User: A tryptophan sits on a strand of frataxin from Hamiltosporidium, amid the site covered by an 81-residue helical minibinder. How does the binder meet that surface?

The target sequence: MIPNTLPHTLYTQLANKTLSNIYDYLDNQNIDSTLDYTNSVITYKVAGIGDYVFNKQPPLQQLWVSSPLSGPSHFECKDKQFIENKSKEEITGFIKKEIESIINKRNKR

The starting binder: SVEESKAAIRRILAGSDPENYTDGQIGKAGAEAMRIQRDERDPERRERYRRSISAVMTAYARGDEPEAGRLLSELAREVEQ

Folding the sequences together gives this model.
């Protein structure tokens, strides 16, 4: 495999740190959910909503996200962040926005 | 364009059995399929593509690359219709 725009080790360090930060954020949320982080894959199952999956895509130096709300997306490594090109959203901001939306809907009950 | 993305998927996957797609093939073809799904205007087809792409991603995330490849091959045929 030939590295893309970054050394593979730098991509891996940034991706792992980003996934760790996302895991910590999700682990601190008090919603009816199940969280797993095994082999660099985050699985976050939200009762009544569906499953989020986050994983690495090293050949493209991306992070992939499957969202039960917004569907699949990929985030490219830019300036030490993972950004979705069309929306310009950073991956951590993306998940925070979706989780806050879920929480807001449940609080209105 | 959607047609360019379809052609790209064909080139990326050409000559390979789905059970043996590389990580790179799955990633590149998956990204093209995501572009097709995002630009699809028919709500029913857009939802079908969303589900199909999500299935590929879920299998890939589990480390079941042969299943991810098989699902990606089915998705590639689906977008050609």
């Amino acid at each position: 495999m030939i590295p893309n725009t970054l050394p593979h080790t730098l991509y891996t360090q940034l991706a792992n740190k980003t996934l760790s930060n996302i895991y910590d954020y999700l682990d601190n949320q008090n919603i009816d959910s199940t969280l797993d982080y095994t082999n660099s894959v985050i699985t976050y199952k939200v009762a009544g909503i569906g499953d989020y999956v986050f994983n690495k895509q090293p050949p493209l130096q991306q992070l992939w996200v499957s969202s039960p709300l917004s569907g699949p997306s990929h985030f490219e490594c830019k300036d030490k962040q993972f950004i979705e090109n069309k929306s310009k959203e950073e991956i951590t901001g993306f998940i925070k926005k979706e989780i806050e939306s879920i929480i807001n809907k449940r609080n209105k009950r | 364009s959607v047609e360019e993305s379809k052609a790209a998927i064909r080139r990326i996957l050409a000559g390979s059995d789905p059970e043996n797609y590389t990580d790179g093939q799955i990633g590149k073809a998956g990204a093209e399929a995501m572009r097709i799904q995002r630009d699809e205007r028919d709500p029913e087809r857009r939802e079908r593509y969303r589900r199909s792409i999500s299935a590929v991603m879920t299998a890939y995330a589990r480390g079941d690359e042969p299943e991810a490849g098989r699902l990606l091959s089915e998705l590639a045929r689906e977008v050609e219709q």

Model: Binder M34 and M57 rest against that tryptophan, W64. The binder's second helix runs from target P59 and L60 across to E84 and K86, while its third reaches V41, N55, Q57, S66 and P72. The structures and binding outcomes here are all computed, not measured. Each step substitutes a binder residue in the baseline, the best design so far.

User: Binder A61 lies against target V41 and N55. Does A61Q make predicted binding less effective?

Model: Yes, less effective. The variant has no reliable placement on the target, perhaps because glutamine needs more room than this spot offers.

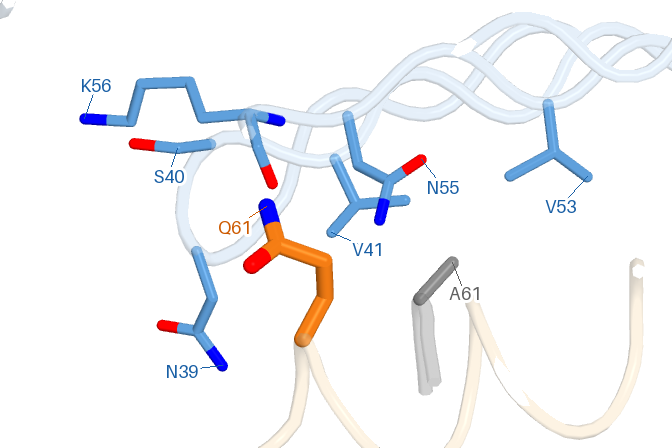
A61Q beside target V41 and N55, with the old side chain gray, the new one orange and target residues blue. Here and below, any dashes link polar atoms that lie close in one sampled model; the text follows the consensus of the predictions, so the two can differ.

User: Binder Q37 has no consistent partner on the target. Is Q37F a predicted improvement?

Model: Yes, an improvement, and it enters the baseline. Phenylalanine meets target G71 and P72, where exposed backbone and a proline ring probably offer a good surface for an aromatic ring.

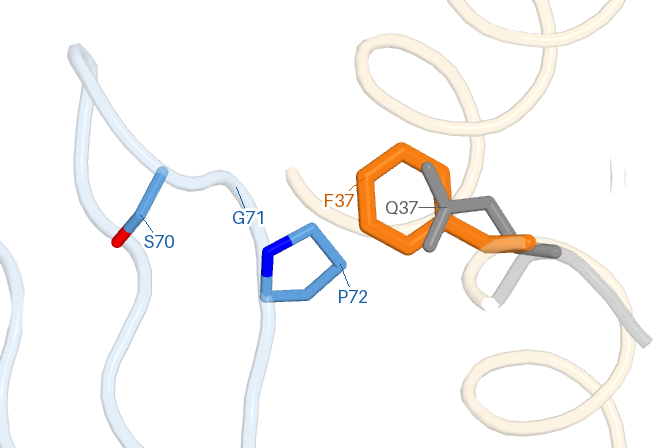
Q37F with target S70, G71 and P72.

User: Would A61V, at the alanine facing target V41 and N55, be expected to bind better or worse?

Model: Worse than the baseline. Valine keeps both partners and binder A31 gains target H74, but binder M57 loses P72 and Y60 loses W64. The added bulk may shift the third helix.

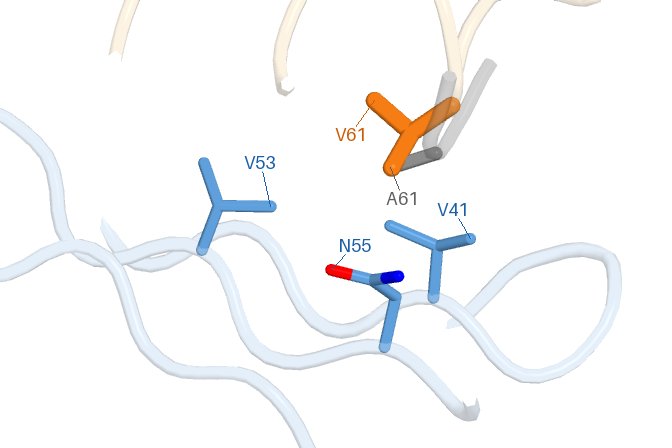
A61V with target V41, V53 and N55.

User: Binder R38 touches target K86, putting positive charges close together. Does R38L weaken or strengthen predicted binding?

Model: It weakens it. Leucine removes the like charge but only grazes K86. Arginine's reach may matter, as may its ability to pair with target E84, seen in the starting model.

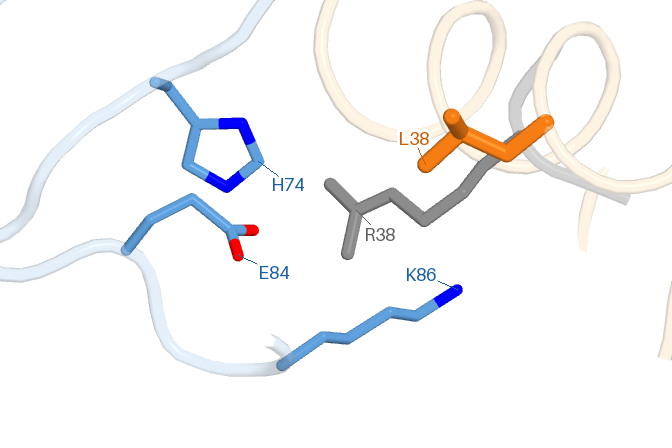
R38L with target H74, E84 and K86.

User: Binder M57 covers target W64, V65, S66 and P72. Is M57E a predicted help or a liability?

Model: A liability. Glutamate keeps W64 and hydrogen-bonds to H74, but gives up the rest. Binder M34, F37 and A61 also lose target W64, G71 and V41, respectively. Burying a charge here probably costs more than the bond returns.

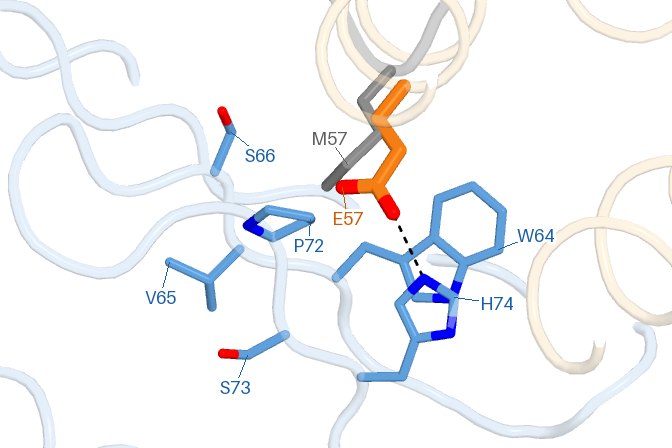
M57E with target W64, S66, P72 and H74.

User: Binder G27 just brushes target Q57, L60 and W64. Does modelled binding get worse or better with G27S?

Model: Worse, most likely. Serine hydrogen-bonds to Q57 and touches P59 and L60, but binder D23 loses Q57 and P59, and M57 loses P72. Even a small side chain seems to displace existing contacts.

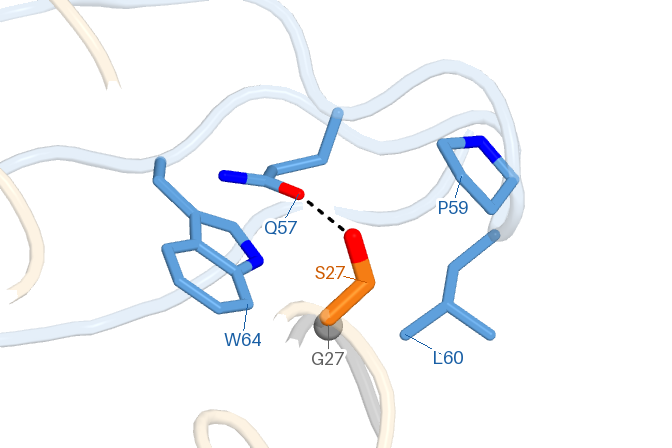
G27S with target Q57, P59 and L60.

User: Does A61P, replacing the alanine against target V41 and N55, make predicted binding less effective?

Model: Yes, much less effective, with no dependable docking arrangement. Proline lacks the backbone hydrogen a helix needs, so it may distort the third helix as well as crowd the site.

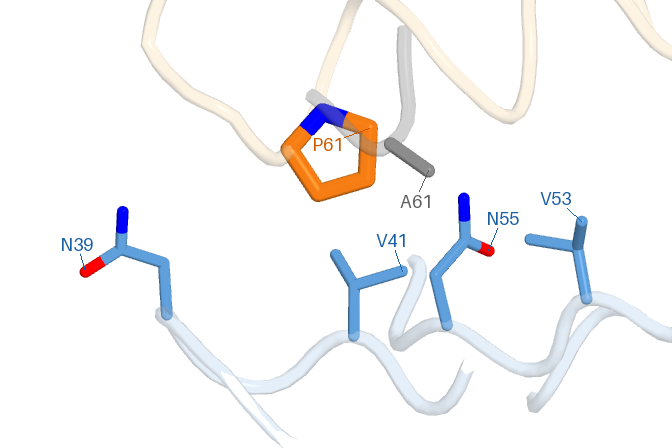
A61P with target V41, V53 and N55.

User: Is G27I, at the glycine skimming target Q57, L60 and W64, a predicted improvement?

Model: No, a regression. Isoleucine contacts Q57, P59 and L60, but binder D23 again loses both partners, and K28 loses L60. As with serine, the side chain may hold the helix away.

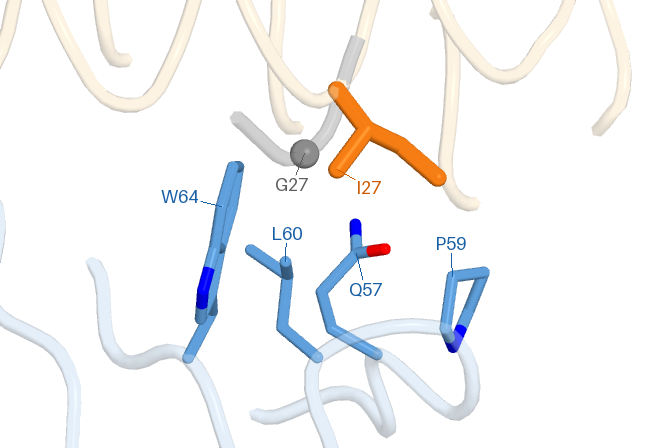
G27I with target Q57, P59 and L60.

User: Binder Y60 hydrogen-bonds to target Q57 and leans on both Q57 and W64. Would Y60R be expected to bind better or worse?

Model: Far worse, and the model cannot place it with confidence. Arginine can donate hydrogen bonds, but probably cannot replace the ring's broad, rigid surface.

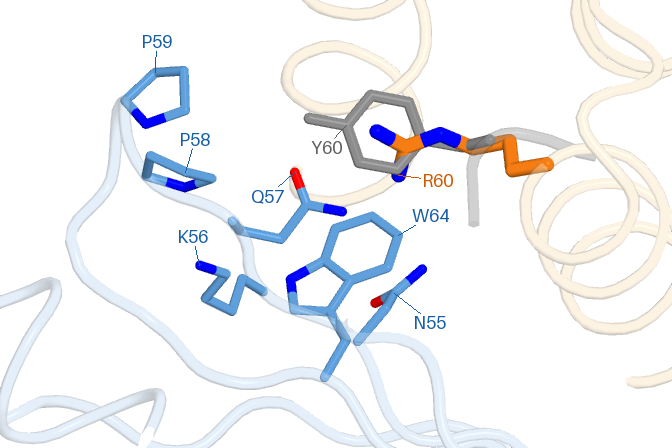
Y60R with target Q57 and W64.

User: Does M57I, replacing the methionine over target W64, V65, S66 and P72, weaken or strengthen predicted binding?

Model: It strengthens it greatly and joins Q37F in the baseline. Isoleucine keeps all but V65. Binder A31 gains target H74, while binder R41 nears the like charge of K86. The contacts don't explain so large a gain, though a compact, less flexible hydrophobic side chain may fit more snugly.

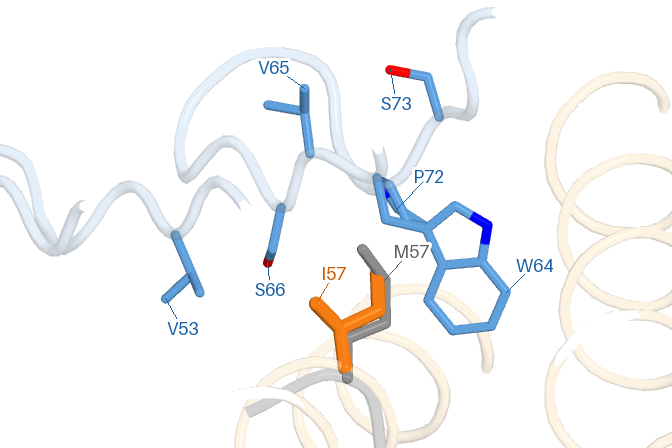
M57I with target W64, V65, S66 and P72.

User: Binder G30 makes only glancing contact with target W64. Is G30Y a predicted help or a liability?

Model: A large liability, leaving no trustworthy model of the complex. The glycine probably lets the helix pass close over W64, with no space for a ring.

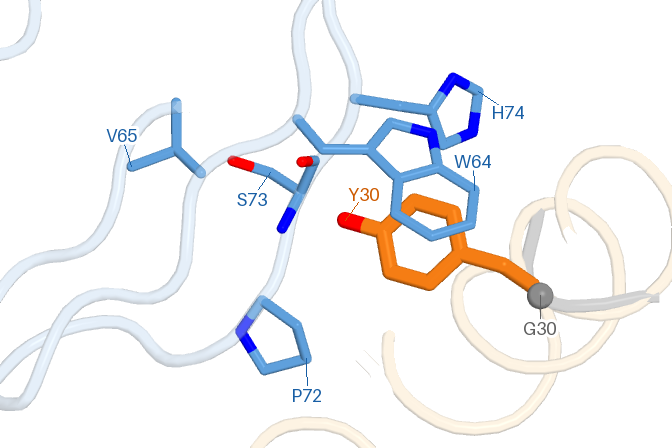
G30Y laid onto the earlier design's pose, with target W64, P72 and H74.

User: Binder D23 has a backbone hydrogen bond with target Q57 and rests on P59. Does modelled binding get worse or better with D23E?

Model: Most likely neither, so D23 stays. Glutamate preserves both contacts, and binder R41 no longer sits by target K86. A slightly longer acid seems to fit equally well.

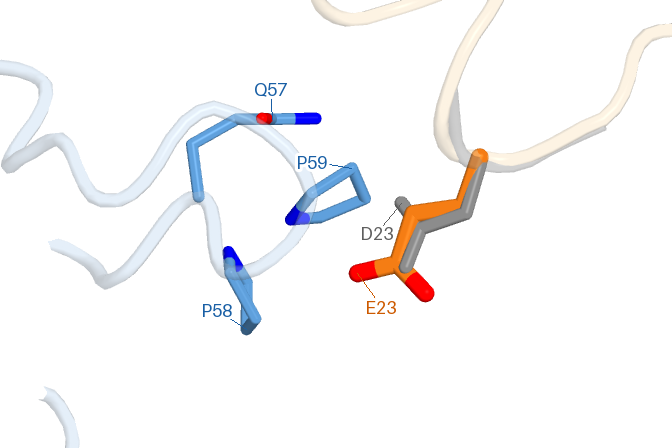
D23E with target Q57, P58 and P59.

User: Does G27V, at the glycine lightly touching target Q57, L60 and W64, make predicted binding less effective?

Model: Yes, far less effective. Valine meets all three plus P59, yet binder A31 loses target H74, and D23 loses Q57 and P59. Serine, isoleucine and valine all cost D23 those contacts, suggesting that glycine permits the close approach they need.

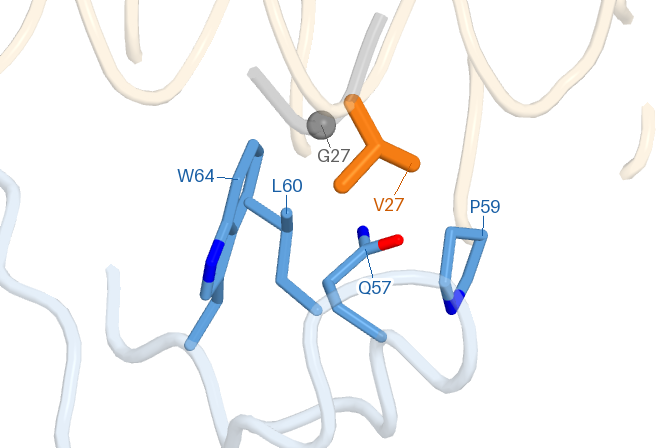
G27V with target Q57, P59, L60 and W64.

User: Binder I26 only grazes target Q57 and W64. Is I26K a predicted improvement?

Model: No, a large regression. Lysine still brushes W64, but binder D23 loses its bond to Q57, Y60 loses W64, and R41 leaves the vicinity of K86. Isoleucine may support the neighbouring binder residues that make the firmer contacts.

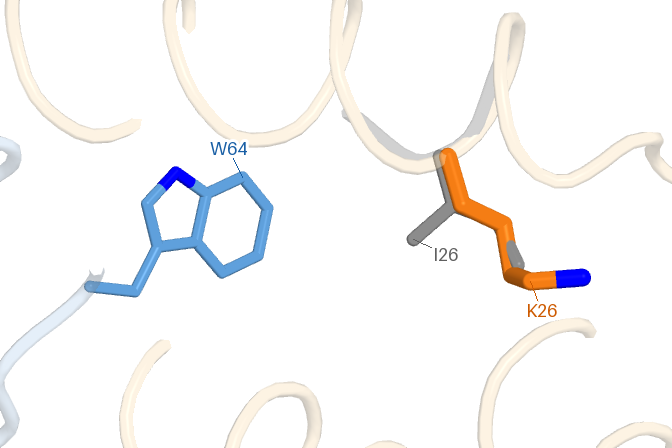
I26K with target W64.

User: Would D23Y, replacing the aspartate at target Q57 and P59, be expected to bind better or worse?

Model: Far worse. Tyrosine finds no lasting contact. Binder A31 loses target H74, Y60 loses W64, and R38 is no longer near K86's charge. Since glutamate is tolerated, the trouble may be the ring's bulk or the missing negative charge.

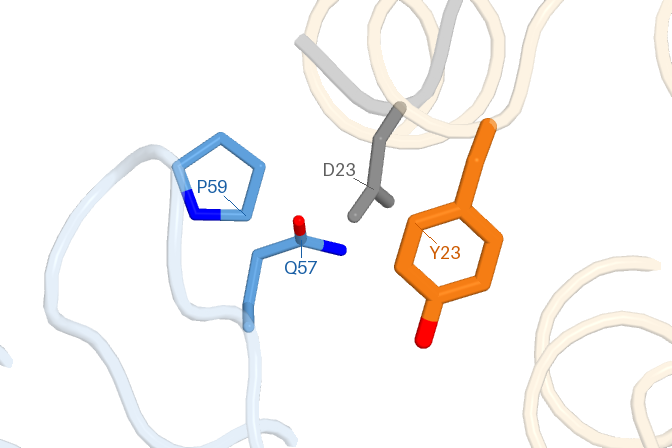
D23Y with target Q57 and P59.

User: Binder A31 touches target H74. Does A31V weaken or strengthen predicted binding?

Model: It strengthens it, and the baseline now carries Q37F+M57I+A31V. Valine keeps H74, plausibly covering more of its ring. Binder R41 is no longer close to target K86, though I57 loses P72 and Y60 loses W64, so contacts alone don't settle the reason.

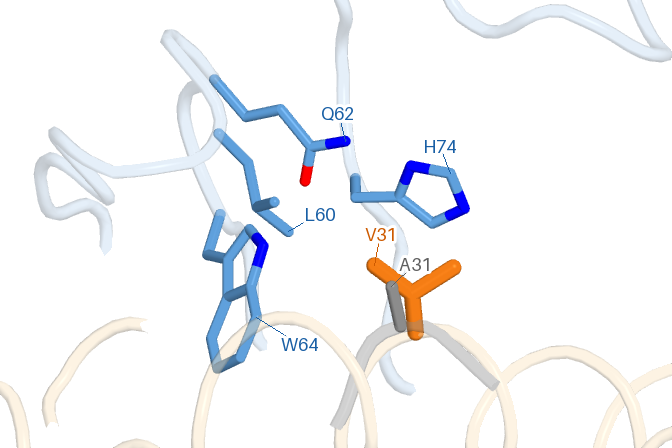
A31V with target L60, W64 and H74.

User: Binder I53 sits against target P72. Is I53L a predicted help or a liability?

Model: Neither; it's neutral, and I53 stays. Leucine also contacts P72, so this spot appears to accept either hydrophobic shape.

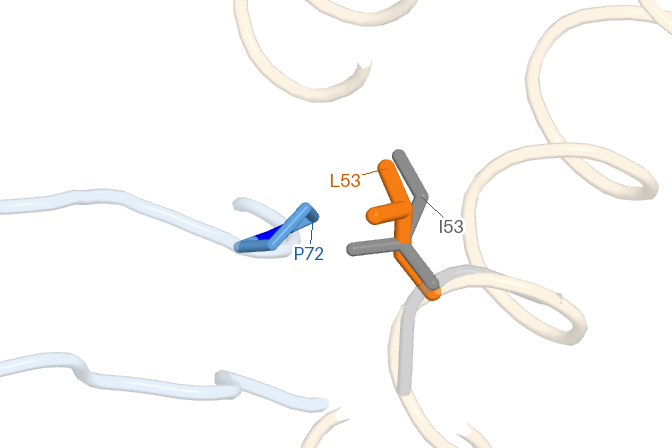
I53L with target P72.

User: Binder F37 spans target S70, G71 and P72. Does modelled binding get worse or better with F37Q?

Model: Worse, most likely, so F37 stays. Glutamine hardly reaches P72. This reversal supports the idea that the ring's coverage of the loop still helps alongside the later substitutions.

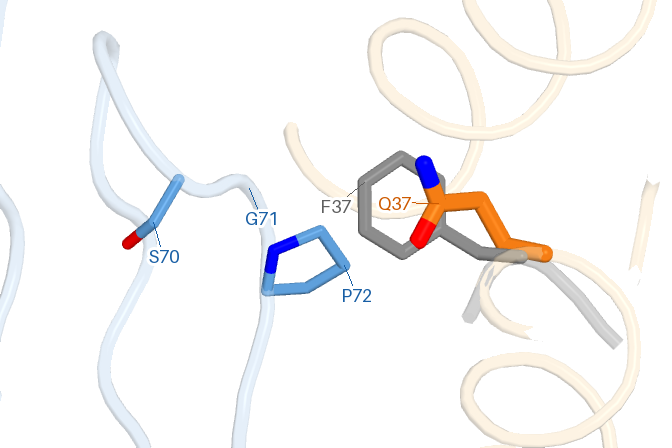
F37Q with target S70, G71 and P72.

User: Which design comes out best overall?

Model: The one carrying A31V+Q37F+M57I, predicted to bind far better than the start, with a confidently modelled interface.

Its sequence: SVEESKAAIRRILAGSDPENYTDGQIGKAGVEAMRIFRDERDPERRERYRRSISAVITAYARGDEPEAGRLLSELAREVEQ

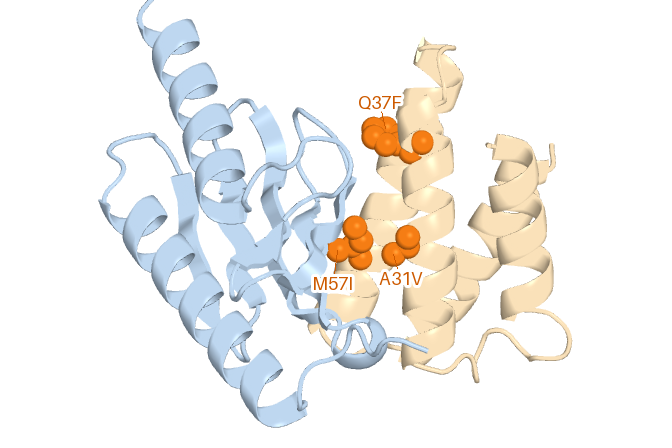
The final complex, with the target pale blue, the binder pale orange and side chains that differ from the start as orange spheres.

User: What does this target want from a binder?

Model: The predictions favor a hydrophobic center: binder I57 against target W64 and S66, F37 over S70 to P72, V31 on H74, and isoleucine or leucine at 53 on P72. Binder M34 also spans target W64 and P72 to H74, though no step tests it.

Around that center, they favor binder Y60 and aspartate or glutamate at 23 for target Q57, I26 behind them, and R38, which forms a salt bridge with target E84 in the final model. Binder S54's hydrogen bond to target S66 is present but untested.

They also favor keeping binder G27, G30 and A61 small. The things to avoid are added bulk at those positions, proline at 61, tyrosine at 23, charged replacements at 26, 57 or 60, and new contacts that come at the expense of binder D23's hold on target Q57 and P59.